A phenylalanine, set beside an isoleucine in a helix, is the most distinctive residue of this site on an HPt domain-containing protein from Desulfonatronospira. Around it lies a largely helical surface that mixes nonpolar side chains with serines, histidines and lysines. The binder is a nanobody of 118 residues, numbered sequentially rather than by an antibody scheme. Everything said here about structure and binding comes from computational prediction, not measurement.

Target sequence: MDKSQAYLENLDKIFSGDKALILKACQSFIKHSKTYMEIIHEAHRHKNGPELKRIAHSFKASFVMFGDADAQNAACDLEKIGADDKWDNCATKIKNFNDQLQNSIYHIQKILDSKFESI

Starting nanobody: QVQLQESGGGLVQPGGSLRLSCAASGSNVDLAMMGWYRQVPGKERELVATILITGVKFFADSARGRFTISRGNAKNTVYLQMNNLKPEDTAVYYCWSIDSDKPGEQTWGQGTQVTVSS

In silico complex, binder last:
């Protein structure tokens, strides 16, 4: 199953098939992801554990809407770094998370571009 | 096991207001999303509003501009403020949630009746 189609199926369950709300959820995720990534980088630079934990948890929760276990796991890794205050692998985990995020955005953008007409 | 308990329903005149509350309880409560659905007898349950733990909110067209949604400080309580109520808002309102770690599994409350009539 295509990842965009899998995302759409999970969104459909949550939003009761309301296409306008599904589109808004997709748009909202993309819009906020850029700001949230800036916060992650600032938290890394300043070794701000509580802030990294908070924003990583927010990303993990947002991926619930899409049912993306790989992206959720990547966010969980960052959350754990913030909780444990152990920064040794943080740059690597941030890169992995960003790779997962960009892949997710690509598939979410396919949903937006198609407006559900052919995925 | 998350359990959801609604309160705040009742009878109100058209144009009136009600505030619904929902409290989540259970071990290790961590809810990515909470919200409200409603059901008129003979119809399917429909989304009214949801709020992510991040504070991001979504409203059905019928609720936009009249209803607001918020989560409590501990993030295990959700509120629906309903203003300018209309007879067509009459329904059973259900609290709803999704666990942060179980995206396919939804939890529902028992429902609270909202009746808007003269």
């Amino acid at each position: 199953m295509d990842k965009s189609q899998a995302y759409l199926e999970n969104l459909d369950k949550i939003f009761s098939g309301d296409k306008a709300l599904i589109l808004k959820a997709c748009q909202s995720f993309i819009k906020h992801s850029k700001t949230y990534m800036e916060i992650i980088h600032e938290a890394h630079r300043h070794k701000n554990g509580p802030e990294l934990k908070r924003i990583a948890h927010s990303f993990k929760a947002s991926f619930v809407m899409f049912g993306d276990a790989d992206a959720q796991n990547a966010a969980c890794d960052l959350e754990k770094i913030g909780a444990d205050d152990k920064w040794d692998n943080c740059a690597t985990k941030i890169k992995n998370f960003n790779d997962q995020l960009q892949n997710s955005i690509y598939h979410i953008q396919k949903i937006l571009d198609s407006k559900f007409e052919s995925i | 096991q998350v359990q959801l308990q609604e309160s705040g329903g009742g009878l109100v005149q058209p144009g009136g207001s009600l505030r619904l509350s929902c409290a989540a309880s259970g071990s290790n409560v961590d809810l990515a999303m909470m919200g409200w659905y409603r059901q008129v007898p003979g119809k399917e349950r429909e989304l009214v509003a949801t709020i992510l733990i991040t504070g991001v909110k979504f409203f059905a067209d019928s609720a936009r501009g009249r209803f607001t949604i918020s989560r409590g400080n501990a993030k295990n309580t959700v509120y629906l403020q309903m203003n300018n109520l209309k007879p067509e808002d009459t329904a059973v309102y259900y609290c709803w949630s999704i666990d942060s770690d179980k995206p396919g599994e939804q939890t529902w409350g028992q429902g609270t009746q909202v009746t808007v009539s003269s």

That phenylalanine is target Phe15, and the nanobody initially meets it with Leu47 and Phe58. Binder Met33, Trp96 and Ile98 gather around target Ile14, while Ala32, Ile98 and Pro103 cover target Val64. Binder Asp30 hydrogen-bonds to target His57, and binder Asp101 forms a salt bridge with target Lys60. Each round mutates the working design, the best so far, and is judged against it.

## Round 1: position 100

Ser100 to Phe, in CDR3, is predicted to be strongly deleterious. The serine only grazes target His57, Val64 and Gln72, and with phenylalanine the model cannot place the nanobody reliably. A ring could fill spare room here, but it may be too bulky for the surrounding loops as they stand.

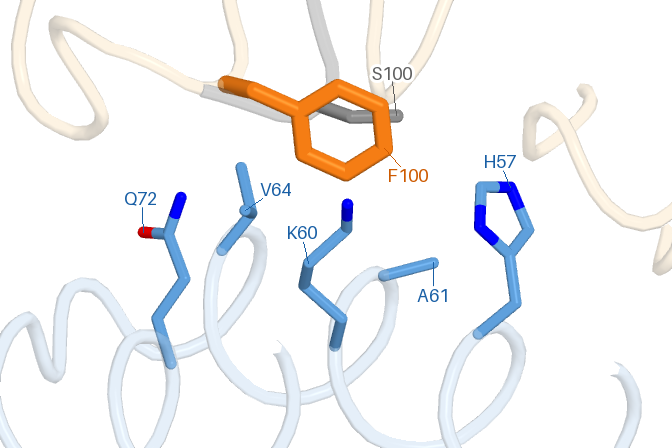
Ser100 to Phe near target His57, Val64 and Gln72, with the old side chain gray, the new one orange and target residues blue. These views use one predicted model apiece and draw its polar contacts as dashes; only those that persist from model to model count as bonds in the text.

## Round 2: position 54

Thr54 to Ser, in CDR2, improves predicted binding and enters the working design. Both residues rest against target Ser58, so the contacts do not explain the gain. Serine keeps the hydroxyl and sheds a methyl group, which may ease a close fit against the helix.

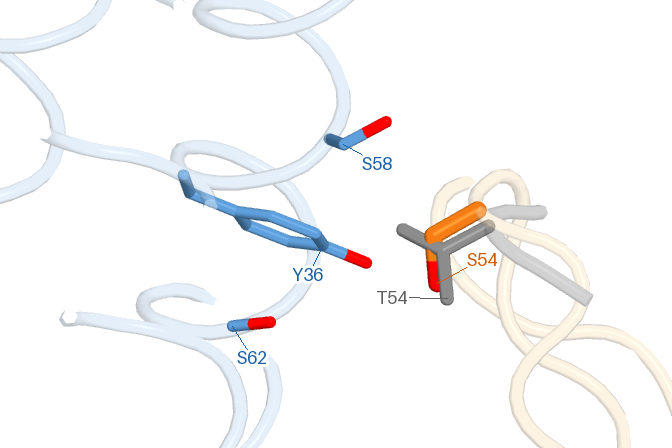
Thr54 to Ser, with target Tyr36, Ser58 and Ser62.

## Round 3: position 58

With Phe58 to Ser in CDR2, the nanobody is far less likely to bind, by the model. The ring lies against target Phe15, Ala25 and Ser28, whereas the variant has no dependable docking arrangement. A small polar side chain presumably leaves this largely nonpolar patch uncovered.

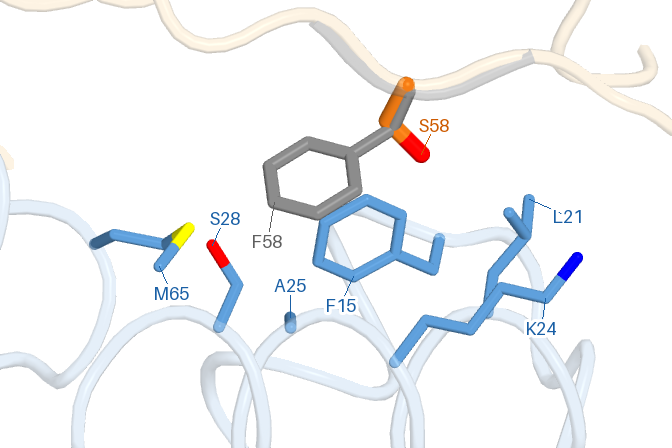
Phe58 to Ser, laid onto the earlier pose, near target Phe15, Ala25 and Ser28.

## Round 4: positions 30 and 59

Asp30 to Glu in CDR1, together with Phe59 to Ser in CDR2, is far inferior by the score. Asp30 had hydrogen-bonded to target His57, and Phe59 had only brushed target Leu21; the variant's placement is uncertain. The longer acid may misplace the bond, or the lost ring may have supported the nanobody itself, but the two effects cannot be separated.

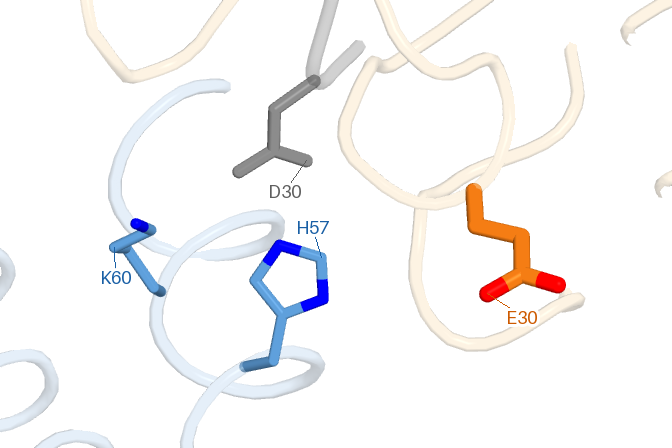
Asp30 to Glu, laid onto the earlier pose, with target His57 and Lys60.

## Round 5: position 56

Val56 to Ile, in CDR2, is predicted to be beneficial and is carried forward. Valine skims target Ser28, His32 and Tyr36, while isoleucine, one carbon larger, settles against His32. The added reach may account for the gain, which comes even though binder Ser54 loses its packing with target Ser58.

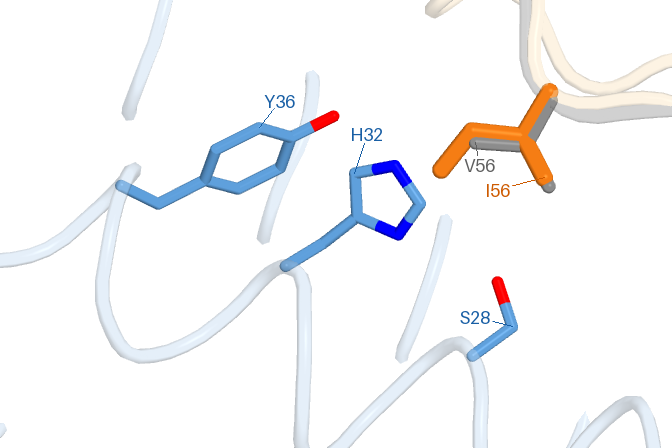
Val56 to Ile, with target Ser28, His32 and Tyr36.

## Round 6: positions 100 and 101

Ser100 to Phe and Asp101 to Ser, both in CDR3, greatly reduce predicted binding. Ser100 had lain loosely by target His57, Lys60, Val64 and Gln72, and Asp101 had paired with Lys60. The model finds no convincing complex for the variant. Shrinking this neighbour evidently does not accommodate the ring, and the cost of removing the charge is not isolated.

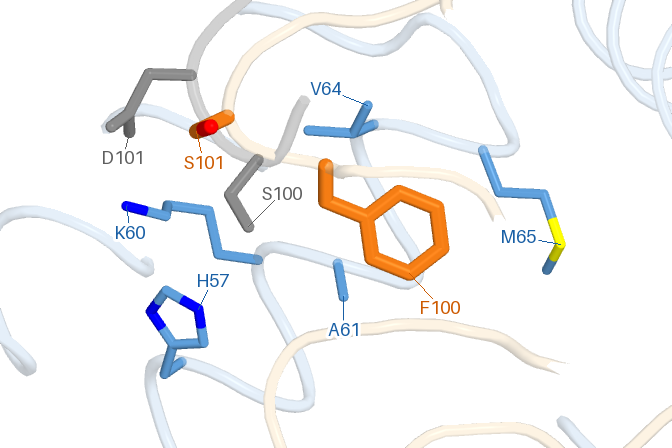
Ser100 to Phe and Asp101 to Ser, near target His57, Lys60 and Val64.

## Round 7: position 53

Ile53 to Phe, in CDR2, gives a design that is much inferior by the score. The ring meets target His57 just as isoleucine does, but binder Ile98 and Pro103 both lose hold of target Val64. Extra bulk here seems to push CDR3 off its nonpolar footing.

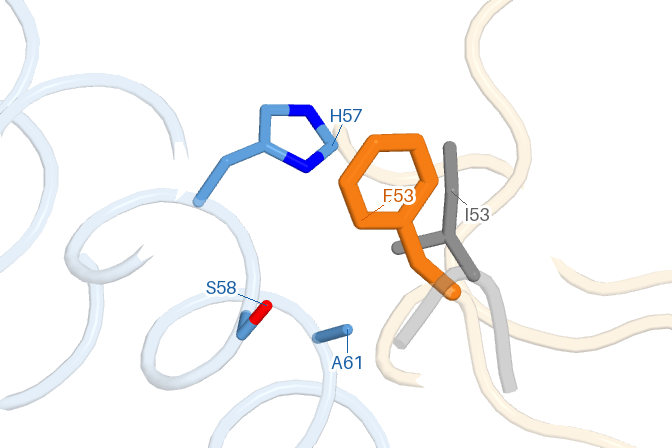
Ile53 to Phe, with target His57, Ser58 and Ala61.

## Round 8: position 100

Ser100 to Arg reduces predicted binding. Where serine made only glancing contact, arginine lies along target His57 and Lys60, hydrogen-bonds to His57 and forms a salt bridge with target Glu79. However, it also brings positive charge close to Lys60, and binder Pro103 leaves target Val64. These costs appear to outweigh the new polar bonds.

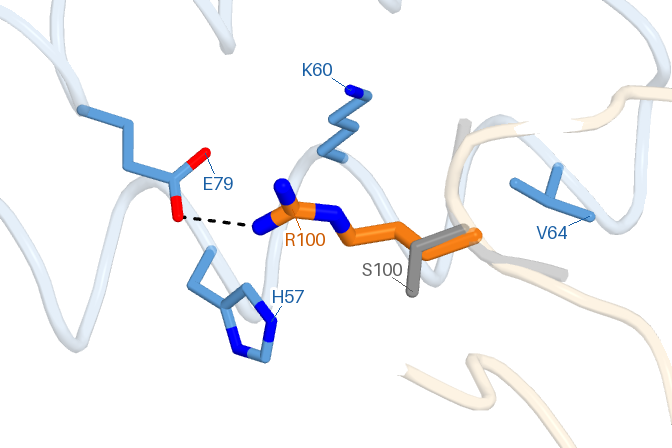
Ser100 to Arg, with target His57, Lys60, Val64 and Glu79.

## Round 9: positions 53 and 100

With Ile53 to Ser and Ser100 to Phe, the nanobody is more likely to bind, by the model, and both mutations join the working design. Ser53 gives up isoleucine's packing with target His57, retaining only light contact there and with Ala61. Phe100, unlike the serine before it, nestles against target His57, Lys60, Ala61 and Val64, and its backbone hydrogen-bonds to Gln72.

Elsewhere, binder Leu52 shifts from target Ser62 to Ala61, binder Ser54 regains target Ser58, and the salt bridge from binder Asp101 to Lys60 disappears. Phe100 fared badly in both variants that kept Ile53, which suggests that the smaller residue makes room for the ring. Ser53 is not tested alone, so the credit belongs to the pair.

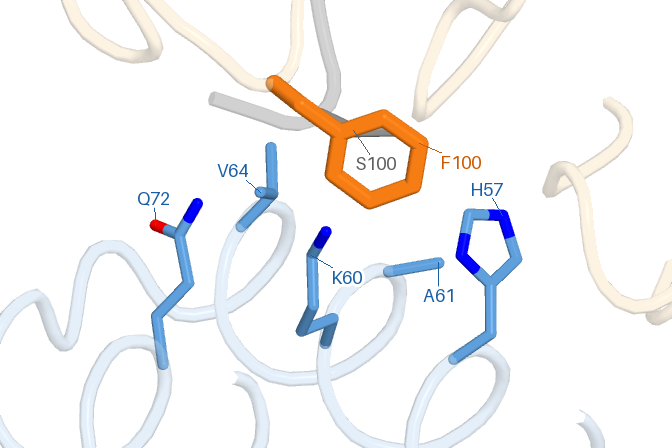
Ser100 to Phe, with target His57, Lys60, Ala61, Val64 and Gln72.

## Round 10: position 96

Trp96 to Arg, in CDR3, is predicted to be highly deleterious. Tryptophan presses against target Ile14, while arginine makes only faint contact with it and with Lys13, and binder Ile98 loses target Val64. A flexible, charged side chain is probably a poor substitute for a broad ring over this nonpolar spot.

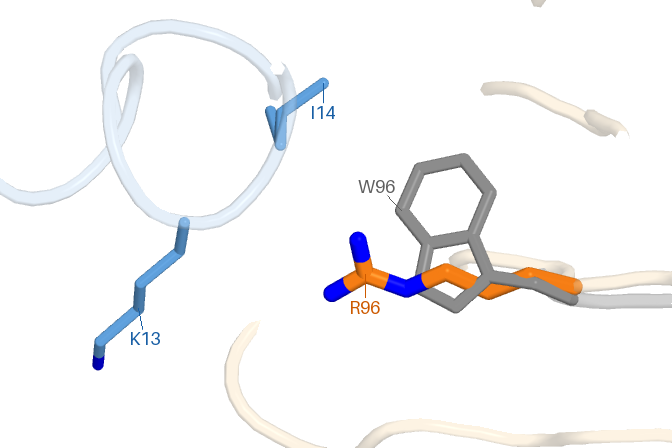
Trp96 to Arg, with target Lys13 and Ile14.

## Round 11: position 103

Predicted binding is sharply reduced by Pro103 to Met in CDR3. Proline sits against target Val64, and with methionine no trustworthy complex emerges. Since both are nonpolar, proline's compact shape or its restraint of the loop backbone is probably what matters.

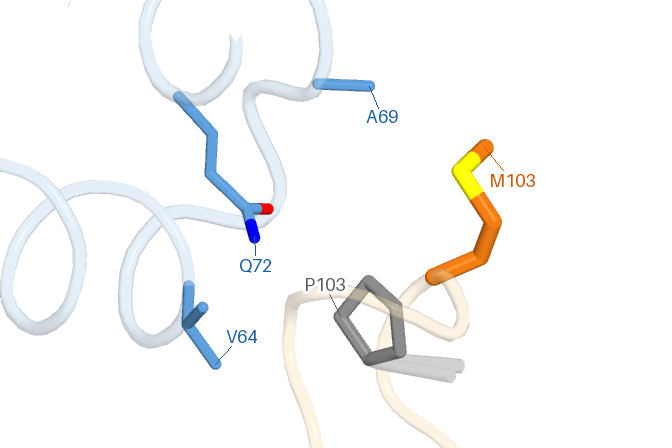
Pro103 to Met, laid onto the earlier pose, with target Val64, Ala69 and Gln72.

## Round 12: positions 33 and 100

Met33 to Leu in CDR1, combined with Phe100 to Lys, is inferior by the score. Leucine keeps methionine's contacts with target Ile14 and Met65 and adds Val64. Lysine retains the backbone bond to target Gln72 and the contact with Lys60, but loses the ring's packing with His57, Ala61 and Val64 and puts like charge beside Lys60. The lysine is the likelier cause, echoing arginine here, though neither mutation is isolated.

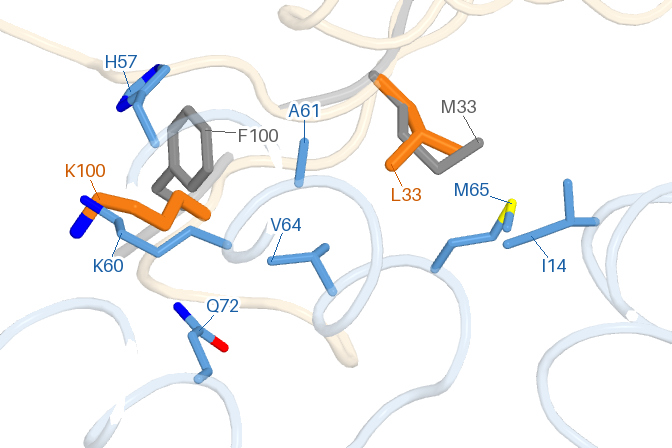
Phe100 to Lys and Met33 to Leu, near target Ile14, Lys60, Val64 and Met65.

## Round 13: position 56

Ile56 to Thr leaves predicted binding essentially unchanged, and the working design keeps isoleucine. Threonine gives up the contact with target His32 and finds no lasting replacement. That contact therefore seems dispensable in the present design, and it may not be the whole reason isoleucine outdid valine.

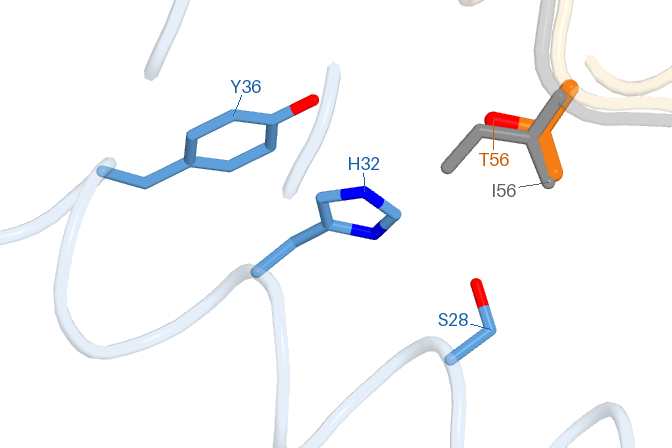
Ile56 to Thr, with target Ser28, His32 and Tyr36.

## Round 14: positions 52 and 54

Leu52 to Ile and Ser54 to Thr, both in CDR2, make the nanobody much less likely to bind, by the model. Leucine fits against target Ala61 and Met65, whereas isoleucine merely grazes Ser62, and binder Ile98 loses target Val64. Thr54 keeps the contact with target Ser58. Branching nearer the backbone may spoil the fit at 52, but threonine was already the poorer choice at 54, so both may contribute.

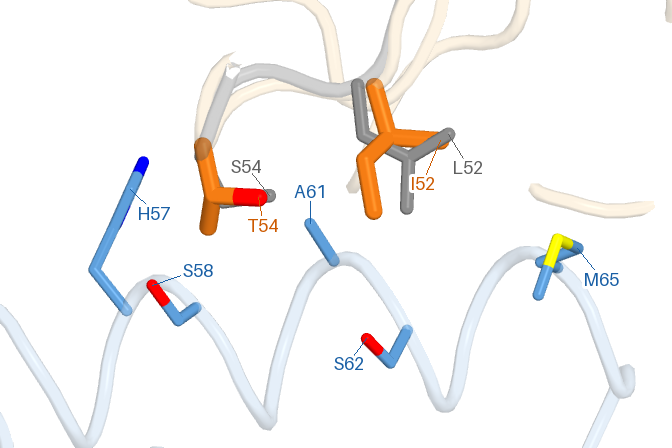
Leu52 to Ile and Ser54 to Thr, near target Ser58, Ala61, Ser62 and Met65.

## Round 15: position 58

Phe58 to Asn is predicted to be severely deleterious. The ring now spans target Phe15, Lys24, Ala25, Ser28 and Met65, and without it the model again fails to settle on a binding mode. Asparagine is larger than serine, but apparently still too small and polar for this patch.

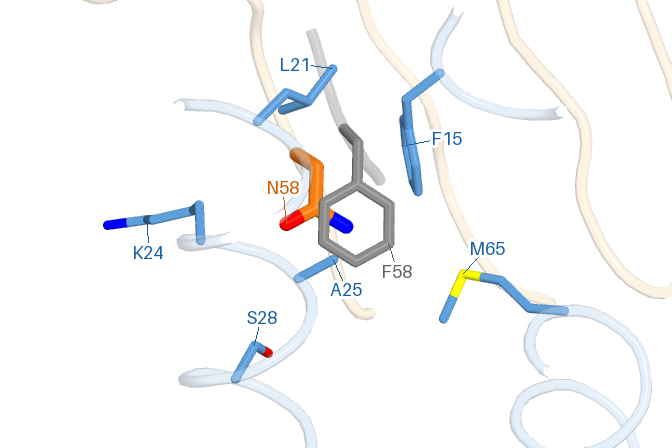
Phe58 to Asn, near target Phe15, Lys24, Ala25, Ser28 and Met65.

## Round 16: position 54

After Ser54 to Pro, predicted binding is heavily reduced. Serine lies against target Ser58, while the proline variant cannot be docked with confidence. Proline removes both the hydroxyl and the backbone NH and restricts the chain, so it may distort CDR2.

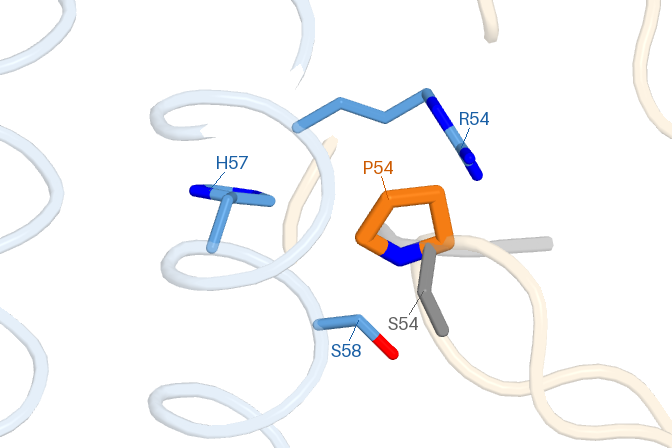
Binder Ser54 to Pro, with target Arg54, His57 and Ser58.

## Round 17: position 52

Leu52 to Phe is inferior by the score. The ring keeps leucine's contacts with target Ala61 and Met65, and binder Met33 gains target Val64, but binder Phe58 loses Met65 and binder Ile98 loses Val64. The larger side chain seems to displace its neighbours from their own partners.

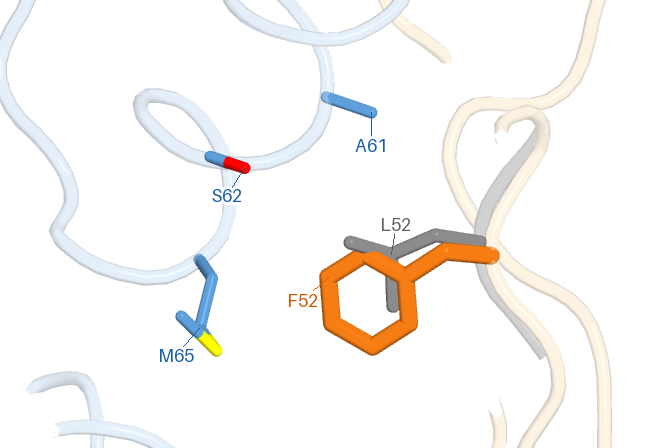
Leu52 to Phe, with target Ala61, Ser62 and Met65.

## Round 18: positions 52 and 58

Leu52 to Tyr together with Phe58 to Trp leaves the nanobody far less likely to bind, by the model. The original residues share target Met65, with Leu52 also meeting Ala61 and Phe58 covering the Phe15 patch; the variant has no reliable placement. Two enlarged side chains may crowd this region, although their separate effects are unknown.

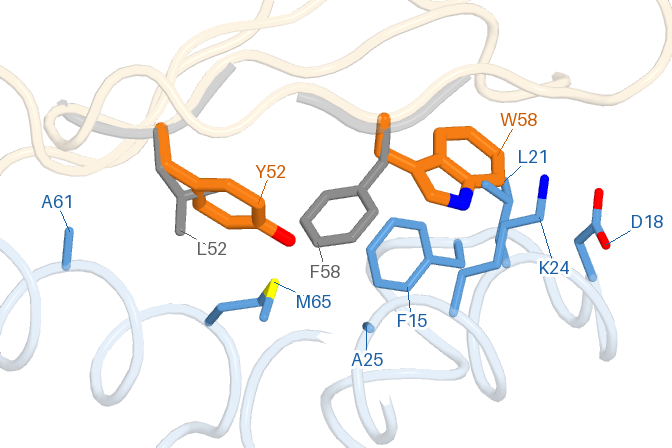
Phe58 to Trp and Leu52 to Tyr, laid onto the earlier pose, near target Phe15, Ala61 and Met65.

## The resulting design

The best design is the one from round 9, carrying Ile53 to Ser, Thr54 to Ser, Val56 to Ile and Ser100 to Phe. It is far superior to the starting nanobody by the score, and its interface is predicted with confidence.

Final nanobody: QVQLQESGGGLVQPGGSLRLSCAASGSNVDLAMMGWYRQVPGKERELVATILSSGIKFFADSARGRFTISRGNAKNTVYLQMNNLKPEDTAVYYCWSIDFDKPGEQTWGQGTQVTVSS

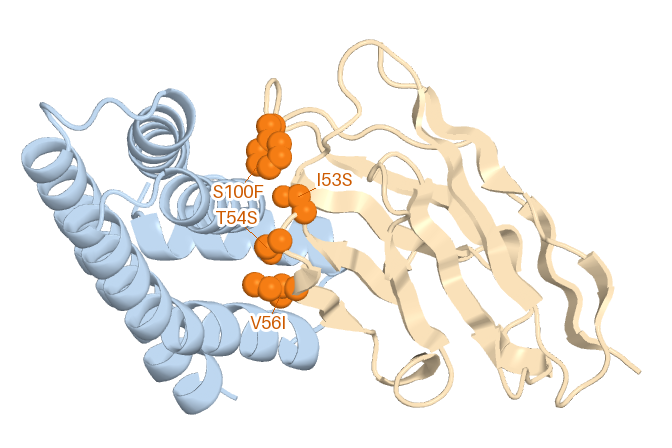
The final complex, with the target pale blue, the binder pale orange and side chains that differ from the start as orange spheres.

## What the target wants

The predictions favor well-fitted nonpolar cover over target Ile14, Phe15, Ala61, Val64 and Met65. On the binder, that means phenylalanine at 58 against Phe15, tryptophan at 96 against Ile14, leucine at 52 against Ala61 and Met65, and proline at 103 against Val64. Phenylalanine at 100 extends the cover to target His57 and Lys60, but is favored only alongside the small Ser53. Serine is preferred at 54, while 56 accepts isoleucine or threonine.

Binder Met33, Leu47 and Ile98 complete the nonpolar surface, and Asp30 and Tyr37 hydrogen-bond to target His57 and the Ile14 backbone, though none of these is tested alone.

The predictions disfavor small polar residues at 58, arginine at 96, positive charge at 100 beside target Lys60, proline at 54 and extra bulk at 52 or 53. They also warn against changes that draw CDR3 away from target Val64, a loss that accompanies several inferior designs, even when the mutated residue keeps or gains contacts of its own.